Designing a minibinder against an HxlR family regulator

A tyrosine sits on a strand of this target, at a site it shares with a strand arginine and with a phenylalanine and a glutamine from nearby helices. The target is a DNA-binding HxlR family transcriptional regulator from Actinomycetes, and the binder is a helical protein of 92 residues. All structures and outcomes here are computed, not measured, with each effect coming from a comparison of predicted interfaces.

Target sequence: MTSRSYDESCALAHGLDVVGDRWALLVIRELMFGPRRFTDIQARLSGASSSVLTDRLQQLVAAGVADRRRLPAPAASWVYDLTEWGRELRPAMLALAAWGRRSPGRNGSLTTTPAAIAMAILLHFDPARADGLDAEVDLDLDGDRFRASVHDRALEITGPRDSAAAATVRADASSMKALIGPRRPGSARGWAAVGVELEGDRALAVRLLGTLTA

Starting binder: SEKAIKDQAMEIRHDANFKLGFALYAMKSNPEEYKKLISEAIDLAKALEKIKGSEKSGKKAKKQIKKIKKKGKYKNKDDLKKEIDKVKEFLK

Folding the sequences together gives this model.
């Protein structure tokens, strides 16, 4: 485990001491919506070696950004989760993503992850389009599950919830980018044509997806 | 399944490396936690030794971690880190 520091009192410099190493913020992104096992994180960040990811998780736990806990039986595996302080990074990460999205060098055709799509949904959400909308919708993105909740013109995305959702939005690795893409169908059939399956209250799901800007 | 076996081995390798990394932090400040982390890393190396395809890696890691445990204390973090890095190489 190596520690790097800019040796400055500046709060930005300290923030970089904590999360500025390669992969650190992307590990945080994968944990933003609920706990993950190491192998789950590794599968989504396949460009990083297992030793680098181990080092990043150690650094984040040591700094108090993440913690590590054992799931109760029967799963009984170790998971990583963000602390309350770690979750406070979300607005800063959304701001950085918004800035990066405008980069002329960004290649939108490159691969992505379910957590990255969930974060992009938060970025693309337009409160002005959510007037009168109250929705609890499950997202199943390439086998990773999330709950999207819209109330009072605000969107929250969490990991899976025990309470029933009114609808499910389902997409795999090849189609989940369509959720935030330029084609905005007005029907479940239209969404199915771009690889996005809607189940349950499909009209509600279409309405929710209509709150996202291209 | 072969994927499940791979994932199990990867989790064990990761957990062992994680615990050894924290042993560096604990060596001087919390000797009881240090001893606990080293012992847990040995147990993980034993478990890894029993996983198909990881037997040699687990055996080498176990031997090296037992060497660390037997020494009992190190003068400084750098000396401990060198021995832990040998374990990390075996767990690659």
């Amino acid at each position: 485990m190596t520690s790097r520091s800019y040796d400055e009192s500046c709060a930005l410099a300290h923030g970089l001491d904590v999360v500025g190493d390669r992969w650190a913020l992307l590990v945080i992104r994968e944990l933003m919506f609920g706990p993950r096992r190491f192998t789950d994180i590794q599968a989504r960040l396949s460009g990083a070696s297992s030793s680098v990811l181990t080092d990043r998780l150690q650094q984040l736990v040591a700094a108090g950004v993440a913690d590590r806990r054992r799931l109760p039986a029967p799963a009984a595996s170790w998971v990583y989760d963000l602390t309350e302080w770690g979750r406070e990074l979300r607005p800063a990460m959304l701001a950085l993503a918004a800035w990066g999205r405008r980069s002329p060098g960004r290649n939108g055709s490159l691969t992505t992850t379910p957590a990255a799509i969930a974060m992009a949904i938060l970025l693309h959400f337009d409160p002005a389009r959510a007037d009168g909308l109250d929705a609890e919708v499950d997202l199943d993105l390439d086998g990773d599950r999330f709950r999207a909740s819209v109330h009072d013109r605000a969107l929250e995305i969490t990991g899976p919830r025990d309470s029933a959702a009114a609808a499910t939005v389902r997409a795999d690795a090849s189609s989940m980018k369509a959720l935030i893409g330029p084609r905005r169908p007005g029907s479940a059939r239209g969404w199915a044509a771009v690889g996005v399956e809607l189940e349950g209250d499909r009209a509600l799901a279409v309405r929710l997806l209509g709150t996202l800007t291209a | 399944s072969e994927k499940a076996i791979k994932d199990q081995a990867m989790e064990i390798r990761h957990d062992a490396n994680f615990k050894l990394g924290f042993a560096l932090y604990a060596m001087k400040s919390n000797p009881e936690e240090y001893k606990k982390l080293i012992s847990e890393a040995i147990d993980l190396a034993k478990a890894l030794e029993k996983i198909k395809g990881s037997e040699k890696s687990g055996k080498k890691a176990k031997k090296q971690i037992k060497k660390i445990k037997k020494k009992g204390k190190y003068k400084n973090k750098d000396d401990l880190k060198k021995e832990i890095d040998k374990v990390k190489e075996f767990l690659k």

The binder lays its first helix across the site, from the target's Phe38 and Thr39, past Tyr80 and Arg68, to Gln58 and Ala62. Each mutant is built on the best design so far and compared with it.

In which direction does Phe18Ser push binding? Result: sharply downward, in the prediction. The binder's Phe18, on the first helix, rests against the target's Gln58, Val61, Arg68 and Tyr80. Serine only grazes Thr54 and Gln58, and the binder's Phe22 also loses the target's Ala62. A small polar side chain probably leaves too much of this surface uncovered.

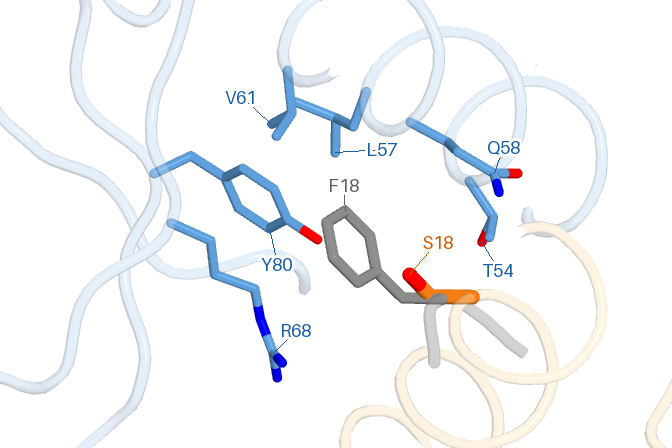
Phe18Ser near the target's Gln58, Val61, Arg68 and Tyr80, with the old side chain gray, the new one orange and target residues blue. These views use one predicted model apiece and draw its polar contacts as dashes; a bond that most other predictions lack is treated as absent in the text.

Does Phe18Glu damage binding? Result: it does, and predicted binding suffers badly. With glutamate replacing the ring, the binder has no reliable placement on the target. Arg68 might seem a natural partner for an acid, but this spot appears to need nonpolar bulk.

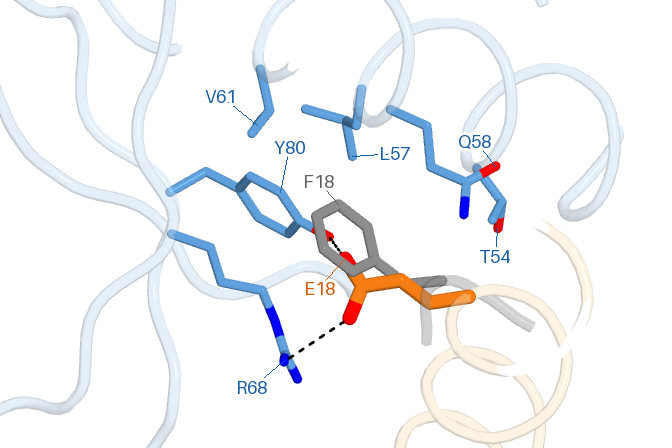
Phe18Glu with the target's Gln58, Val61, Arg68 and Tyr80.

How does Tyr25Arg rate as a modification? Result: most likely beneficial to predicted binding. Further along the first helix, tyrosine leans on the target's Met1, whereas arginine lies against Ala62. A helix may offer firmer support than a chain end. Arg25 is carried forward.

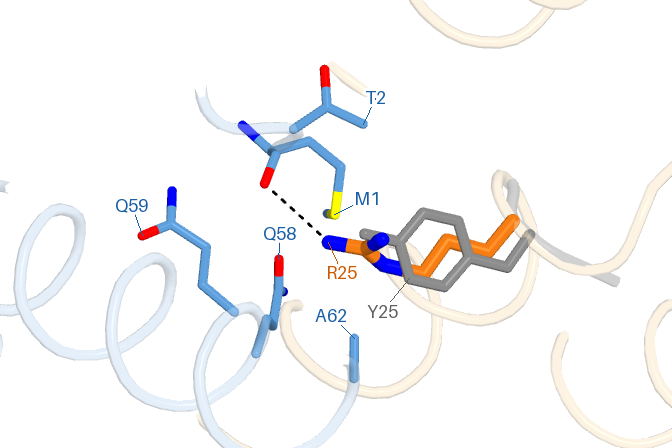
Tyr25Arg with the target's Met1, Gln58 and Ala62.

What is the expected outcome of Asn17Ile, Phe22His, Leu24Glu and Arg25Asp together? Result: binding is likely impaired. Ile17 keeps the backbone hydrogen bond to the target's Gln58 and adds contact with Thr54. However, His22 only brushes Gln58, where phenylalanine covered Gln58, Val61 and Ala62, and Asp25 lets go of Ala62. Position 24 stays clear of the target. The lost coverage is a plausible cause, though no single edit can be blamed.

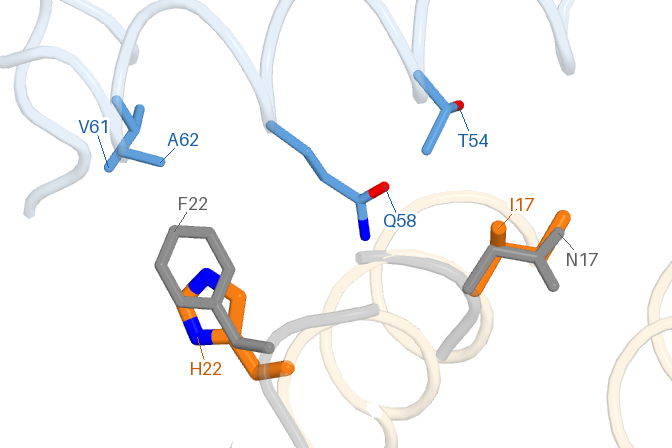
Phe22His and Asn17Ile with the target's Thr54, Gln58, Val61 and Ala62.

Does Phe22Met weaken or strengthen binding? Result: neither, as modelled binding holds steady. Methionine gives up the ring's contacts with the target's Val61 and Ala62 and only skims Gln58. Those contacts seem dispensable, which cautions against blaming position 22 for the previous mutant. Phe22 stays for now.

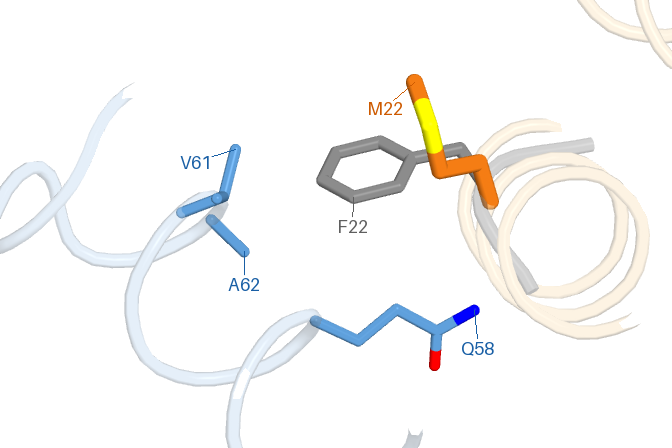
Phe22Met with the target's Gln58, Val61 and Ala62.

Should we expect Glu11Arg with Gly21Gln to boost binding? Result: no, expect a steep decline. The binder's Glu11 normally hydrogen bonds to the backbone of the target's Phe38 and Thr39, while Gly21 sits just within reach of Gln58. The mutant has no dependable pose. Arginine cannot accept hydrogen bonds as a carboxylate does, and glutamine adds bulk close to the target, so either could be responsible.

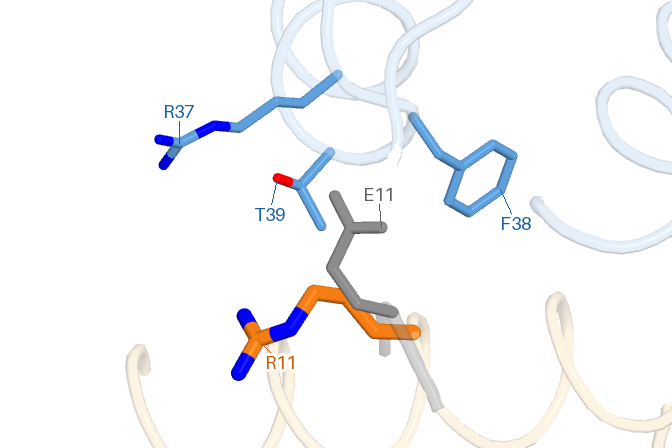
Glu11Arg with the target's Arg37, Phe38 and Thr39.

Which way does Phe18Met move binding? Result: nowhere, as the prediction stays put. Methionine still reaches the target's Gln58, Arg68 and Tyr80, trading Val61 for Thr54. Nearby, the binder's Glu11 and Asn17 lose hydrogen bonds while Phe22 and Arg25 find new contacts. Set beside serine and glutamate, this suggests that size and nonpolar character matter more than aromaticity. Phe18 is retained.

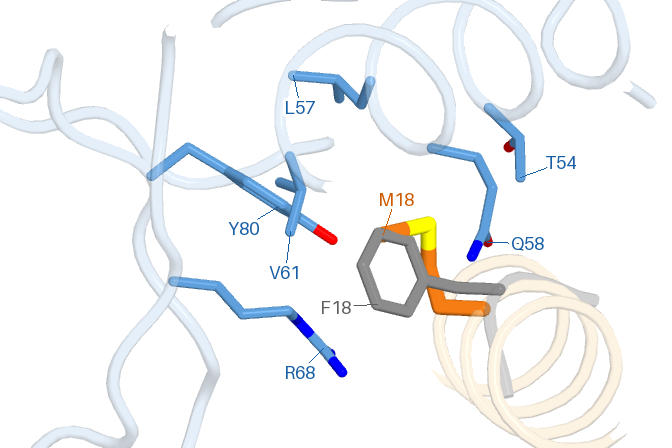
Phe18Met with the target's Thr54, Gln58, Arg68 and Tyr80.

Does Gly21Thr harm binding? Result: it does, severely, according to the prediction. Where glycine scarcely met the target's Gln58, threonine presses against it and forms a hydrogen bond. The binder's Asn17 gains contacts too, but Phe22 and Arg25 both lose the target's Ala62. Glycine may let the helix sit close, with a side chain acting as a wedge.

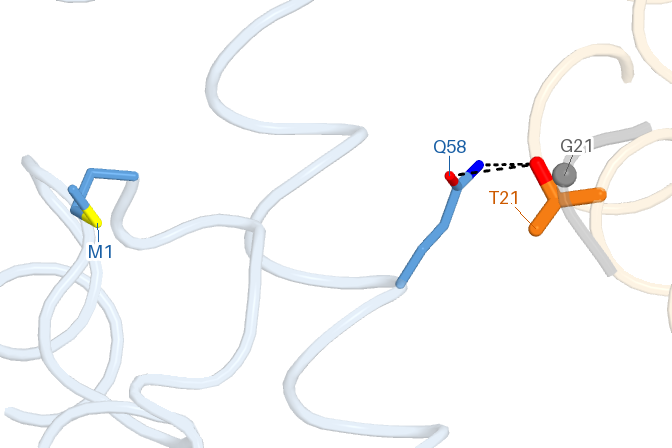
Gly21Thr with the target's Met1 and Gln58.

How should we rate Lys88Ala? Result: most likely neutral for predicted binding. This lysine, on the binder's fourth helix, only grazes the target's Asp55, and alanine loses that touch. The opposite charges apparently contribute little, and the edit is not kept.

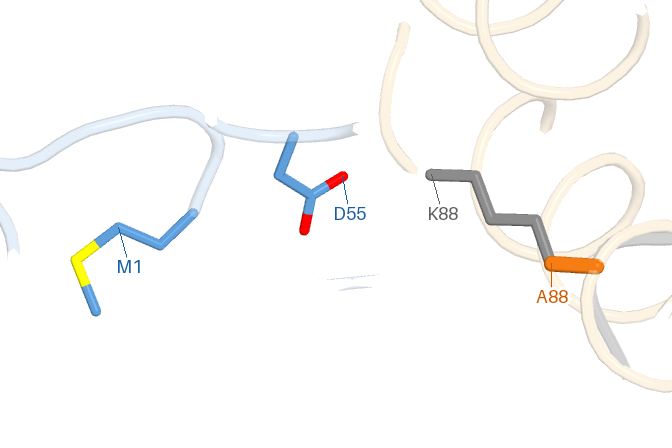
Lys88Ala with the target's Met1 and Asp55.

What binding outcome is expected from Leu24Phe? Result: likely comparable to the best design so far. Although position 24 is on the first helix, neither side chain makes lasting contact with the target. Leucine stays.

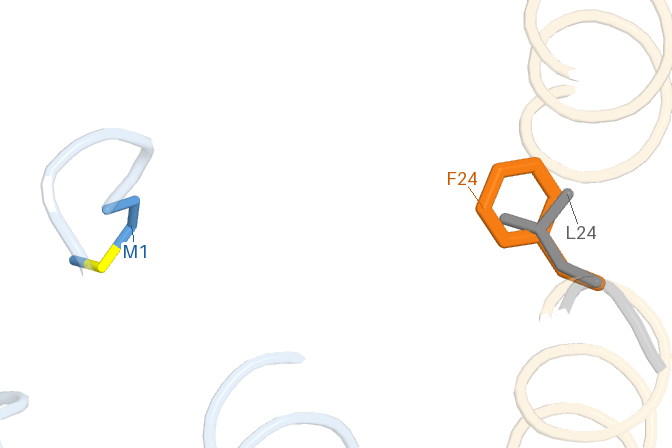
Leu24Phe with the target's Met1.

Do Asp15Tyr and Gly21Ala weaken or strengthen binding? Result: they greatly weaken it in the prediction, and no trustworthy pose emerges. Tyrosine removes the salt bridge from the binder's Asp15 to the target's Arg68, and alanine adds a methyl group near Gln58. Crowding at either position is possible, but the two effects cannot be separated.

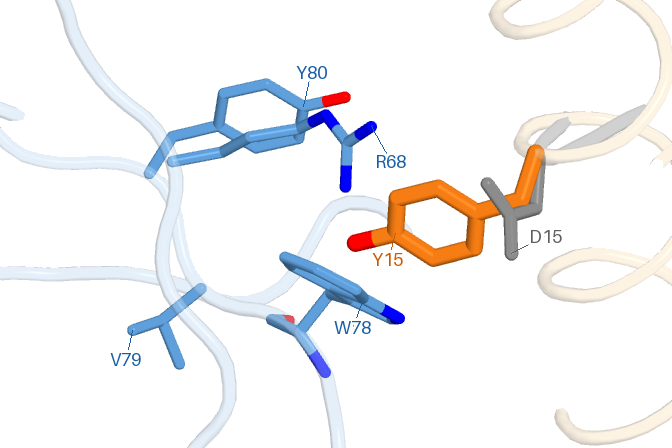
Asp15Tyr with the target's Arg68, Trp78 and Tyr80.

Should we expect a boost from Asp15Ser with Lys19Ser? Result: yes, a boost in predicted binding is likely. Ser15 replaces the salt bridge to the target's Arg68 with a hydrogen bond. One helical turn away, Ser19 makes no lasting contact, but it removes a positive charge that sat near that same arginine. Relief of repulsion may be the explanation, although neither edit is tested alone. Both are carried forward.

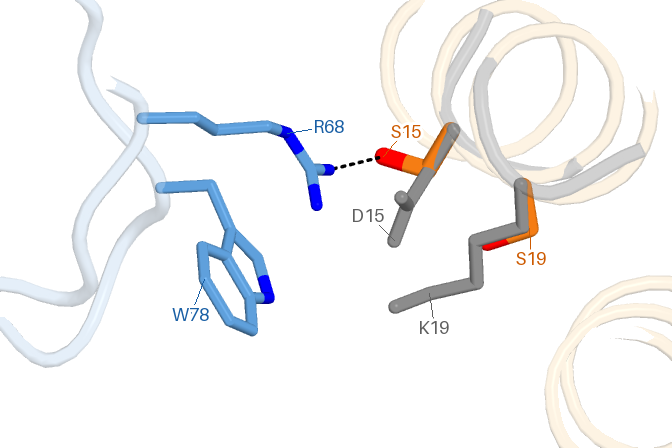
Asp15Ser and Lys19Ser with the target's Arg68 and Trp78.

In which direction do His14Ile and Asn17Gln push binding? Result: far downward, as modelled. The binder's His14 nestles among the target's Phe38, Thr54 and Tyr80, hydrogen bonding to the latter two. Isoleucine keeps only Phe38. Gln17 touches Thr54 but lacks the backbone bond to Gln58, and the binder's Met10 and Glu11 also loosen. The missing hydrogen bonds are likely suspects.

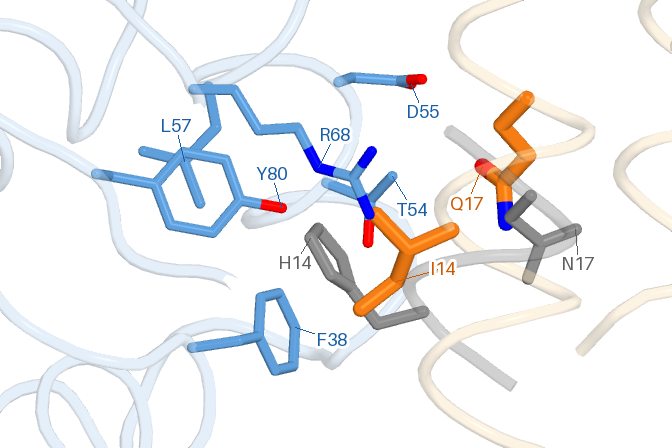
His14Ile and Asn17Gln with the target's Phe38, Thr54 and Tyr80.

Do His14Leu and Gly21Leu damage binding? Result: they do, and expected binding drops heavily. Leu14 touches the target's Phe38 and Thr54 without hydrogen bonding, and Leu21 leans on Gln58. The binder's Lys88 and Lys92 pick up contacts, while its Met10 and Glu11 lose some of their hold around the target's Phe38 and Thr39. Either leucine could be the cause.

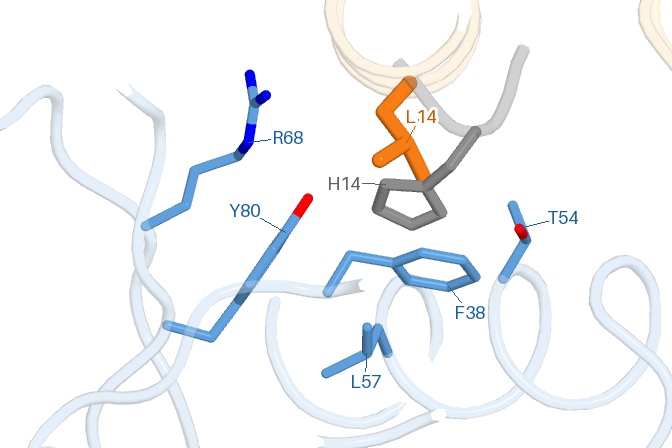
His14Leu with the target's Phe38, Thr54, Leu57 and Tyr80.

How does His14Leu rate on its own? Result: most likely very harmful to predicted binding. Even with Gly21 intact, the binder finds no convincing pose. Leucine cannot hydrogen bond to the hydroxyls of the target's Thr54 and Tyr80, and changing the histidine is enough for a large loss.

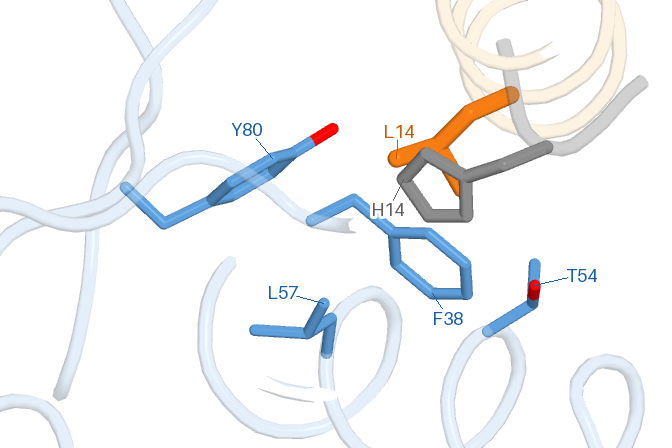
His14Leu with the target's Phe38, Thr54 and Tyr80.

What outcome is expected from His14Phe? Result: binding is likely much impaired. Phenylalanine retains contact with the target's Phe38, Thr54 and Tyr80 and adds Leu57, but makes neither of histidine's hydrogen bonds. The binder's Glu40 gains a salt bridge to the target's Arg68 as Ser15 loses its bond there. Since a well-packed ring is insufficient, histidine's polar nitrogens are probably what this pocket needs.

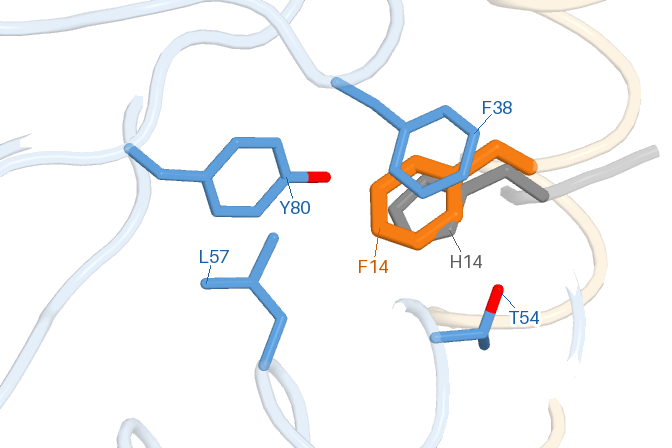
His14Phe with the target's Phe38, Thr54, Leu57 and Tyr80.

Do Met10Pro, Glu11Trp, Asn17Ser and Phe18Ser together weaken or strengthen binding? Result: they weaken predicted binding drastically. The binder adopts a different pose. Position 10 leaves the target's Phe38, Thr39 and Gln42 for Pro160 and Asp162, Trp11 settles near Pro35 and Arg37, and both serines bond to Gly143. Phe18Ser was already costly alone, and proline tends to disrupt helices, so the new contacts probably reflect a binder that has lost its original grip.

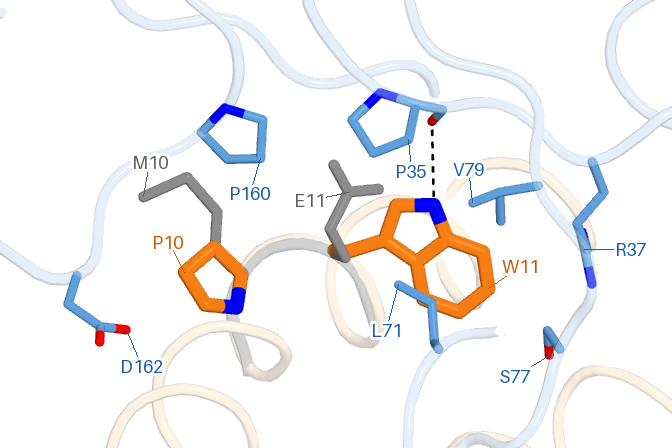
Glu11Trp and Met10Pro with the target's Pro35, Arg37, Pro160 and Asp162, the earlier binder overlaid on this mutant's pose.

Should we expect Phe22Met, Pro31Ala, Glu32Lys and Leu44Asp to boost binding? Result: yes, a gain is predicted. Met22 rests on the target's Gln58 and Ala62, giving up Val61, and the binder's Phe18 now also reaches the target's Leu57. The other edits lie on the second helix, without steady contact across the interface. Phe22Met alone was neutral earlier, so the contacts do not fully explain the gain. All four edits are kept.

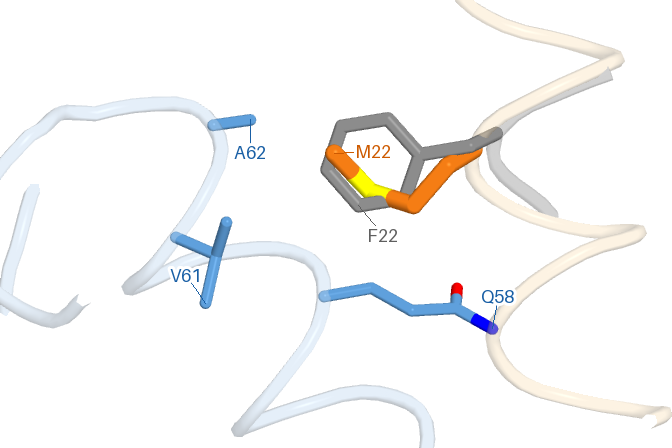
Phe22Met with the target's Gln58, Val61 and Ala62.

That mutant is the best design overall. It carries Asp15Ser, Lys19Ser, Phe22Met, Tyr25Arg, Pro31Ala, Glu32Lys and Leu44Asp, and it is predicted to bind far better than the start, with a confidently modelled interface.

Final binder: SEKAIKDQAMEIRHSANFSLGMALRAMKSNAKEYKKLISEAIDDAKALEKIKGSEKSGKKAKKQIKKIKKKGKYKNKDDLKKEIDKVKEFLK

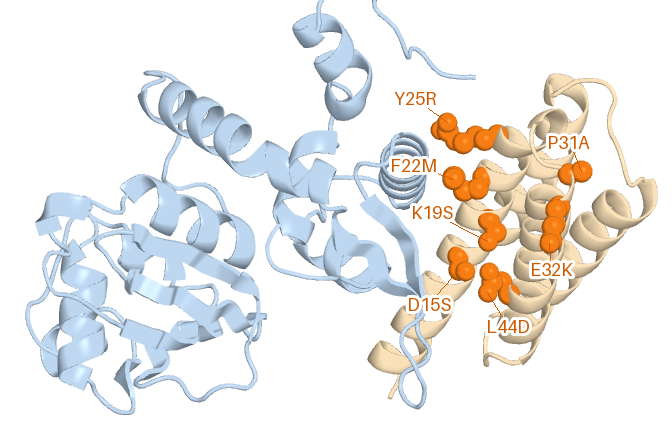
The final complex, with the target pale blue, the binder pale orange and side chains that differ from the start as orange spheres.

The predictions favor a binder whose first helix carries the interface. At its center they favor histidine at 14, hydrogen bonding to the target's Thr54 and Tyr80, and a large nonpolar side chain at 18, phenylalanine or methionine, against the target's Gln58, Arg68 and Tyr80. The binder's Met10 and Glu11 hold the target's Phe38 and Thr39, and its Asn17 bonds to Gln58 through the backbone, though none of these is tested alone.

Around that center, the predictions favor serines at 15 and 19 as a pair near the target's Arg68, glycine at 21, phenylalanine or methionine at 22, and arginine over tyrosine at 25. They argue against nonpolar replacements at 14, small polar or acidic residues at 18, added bulk at 21 and, more tentatively, a positive charge beside the target's Arg68.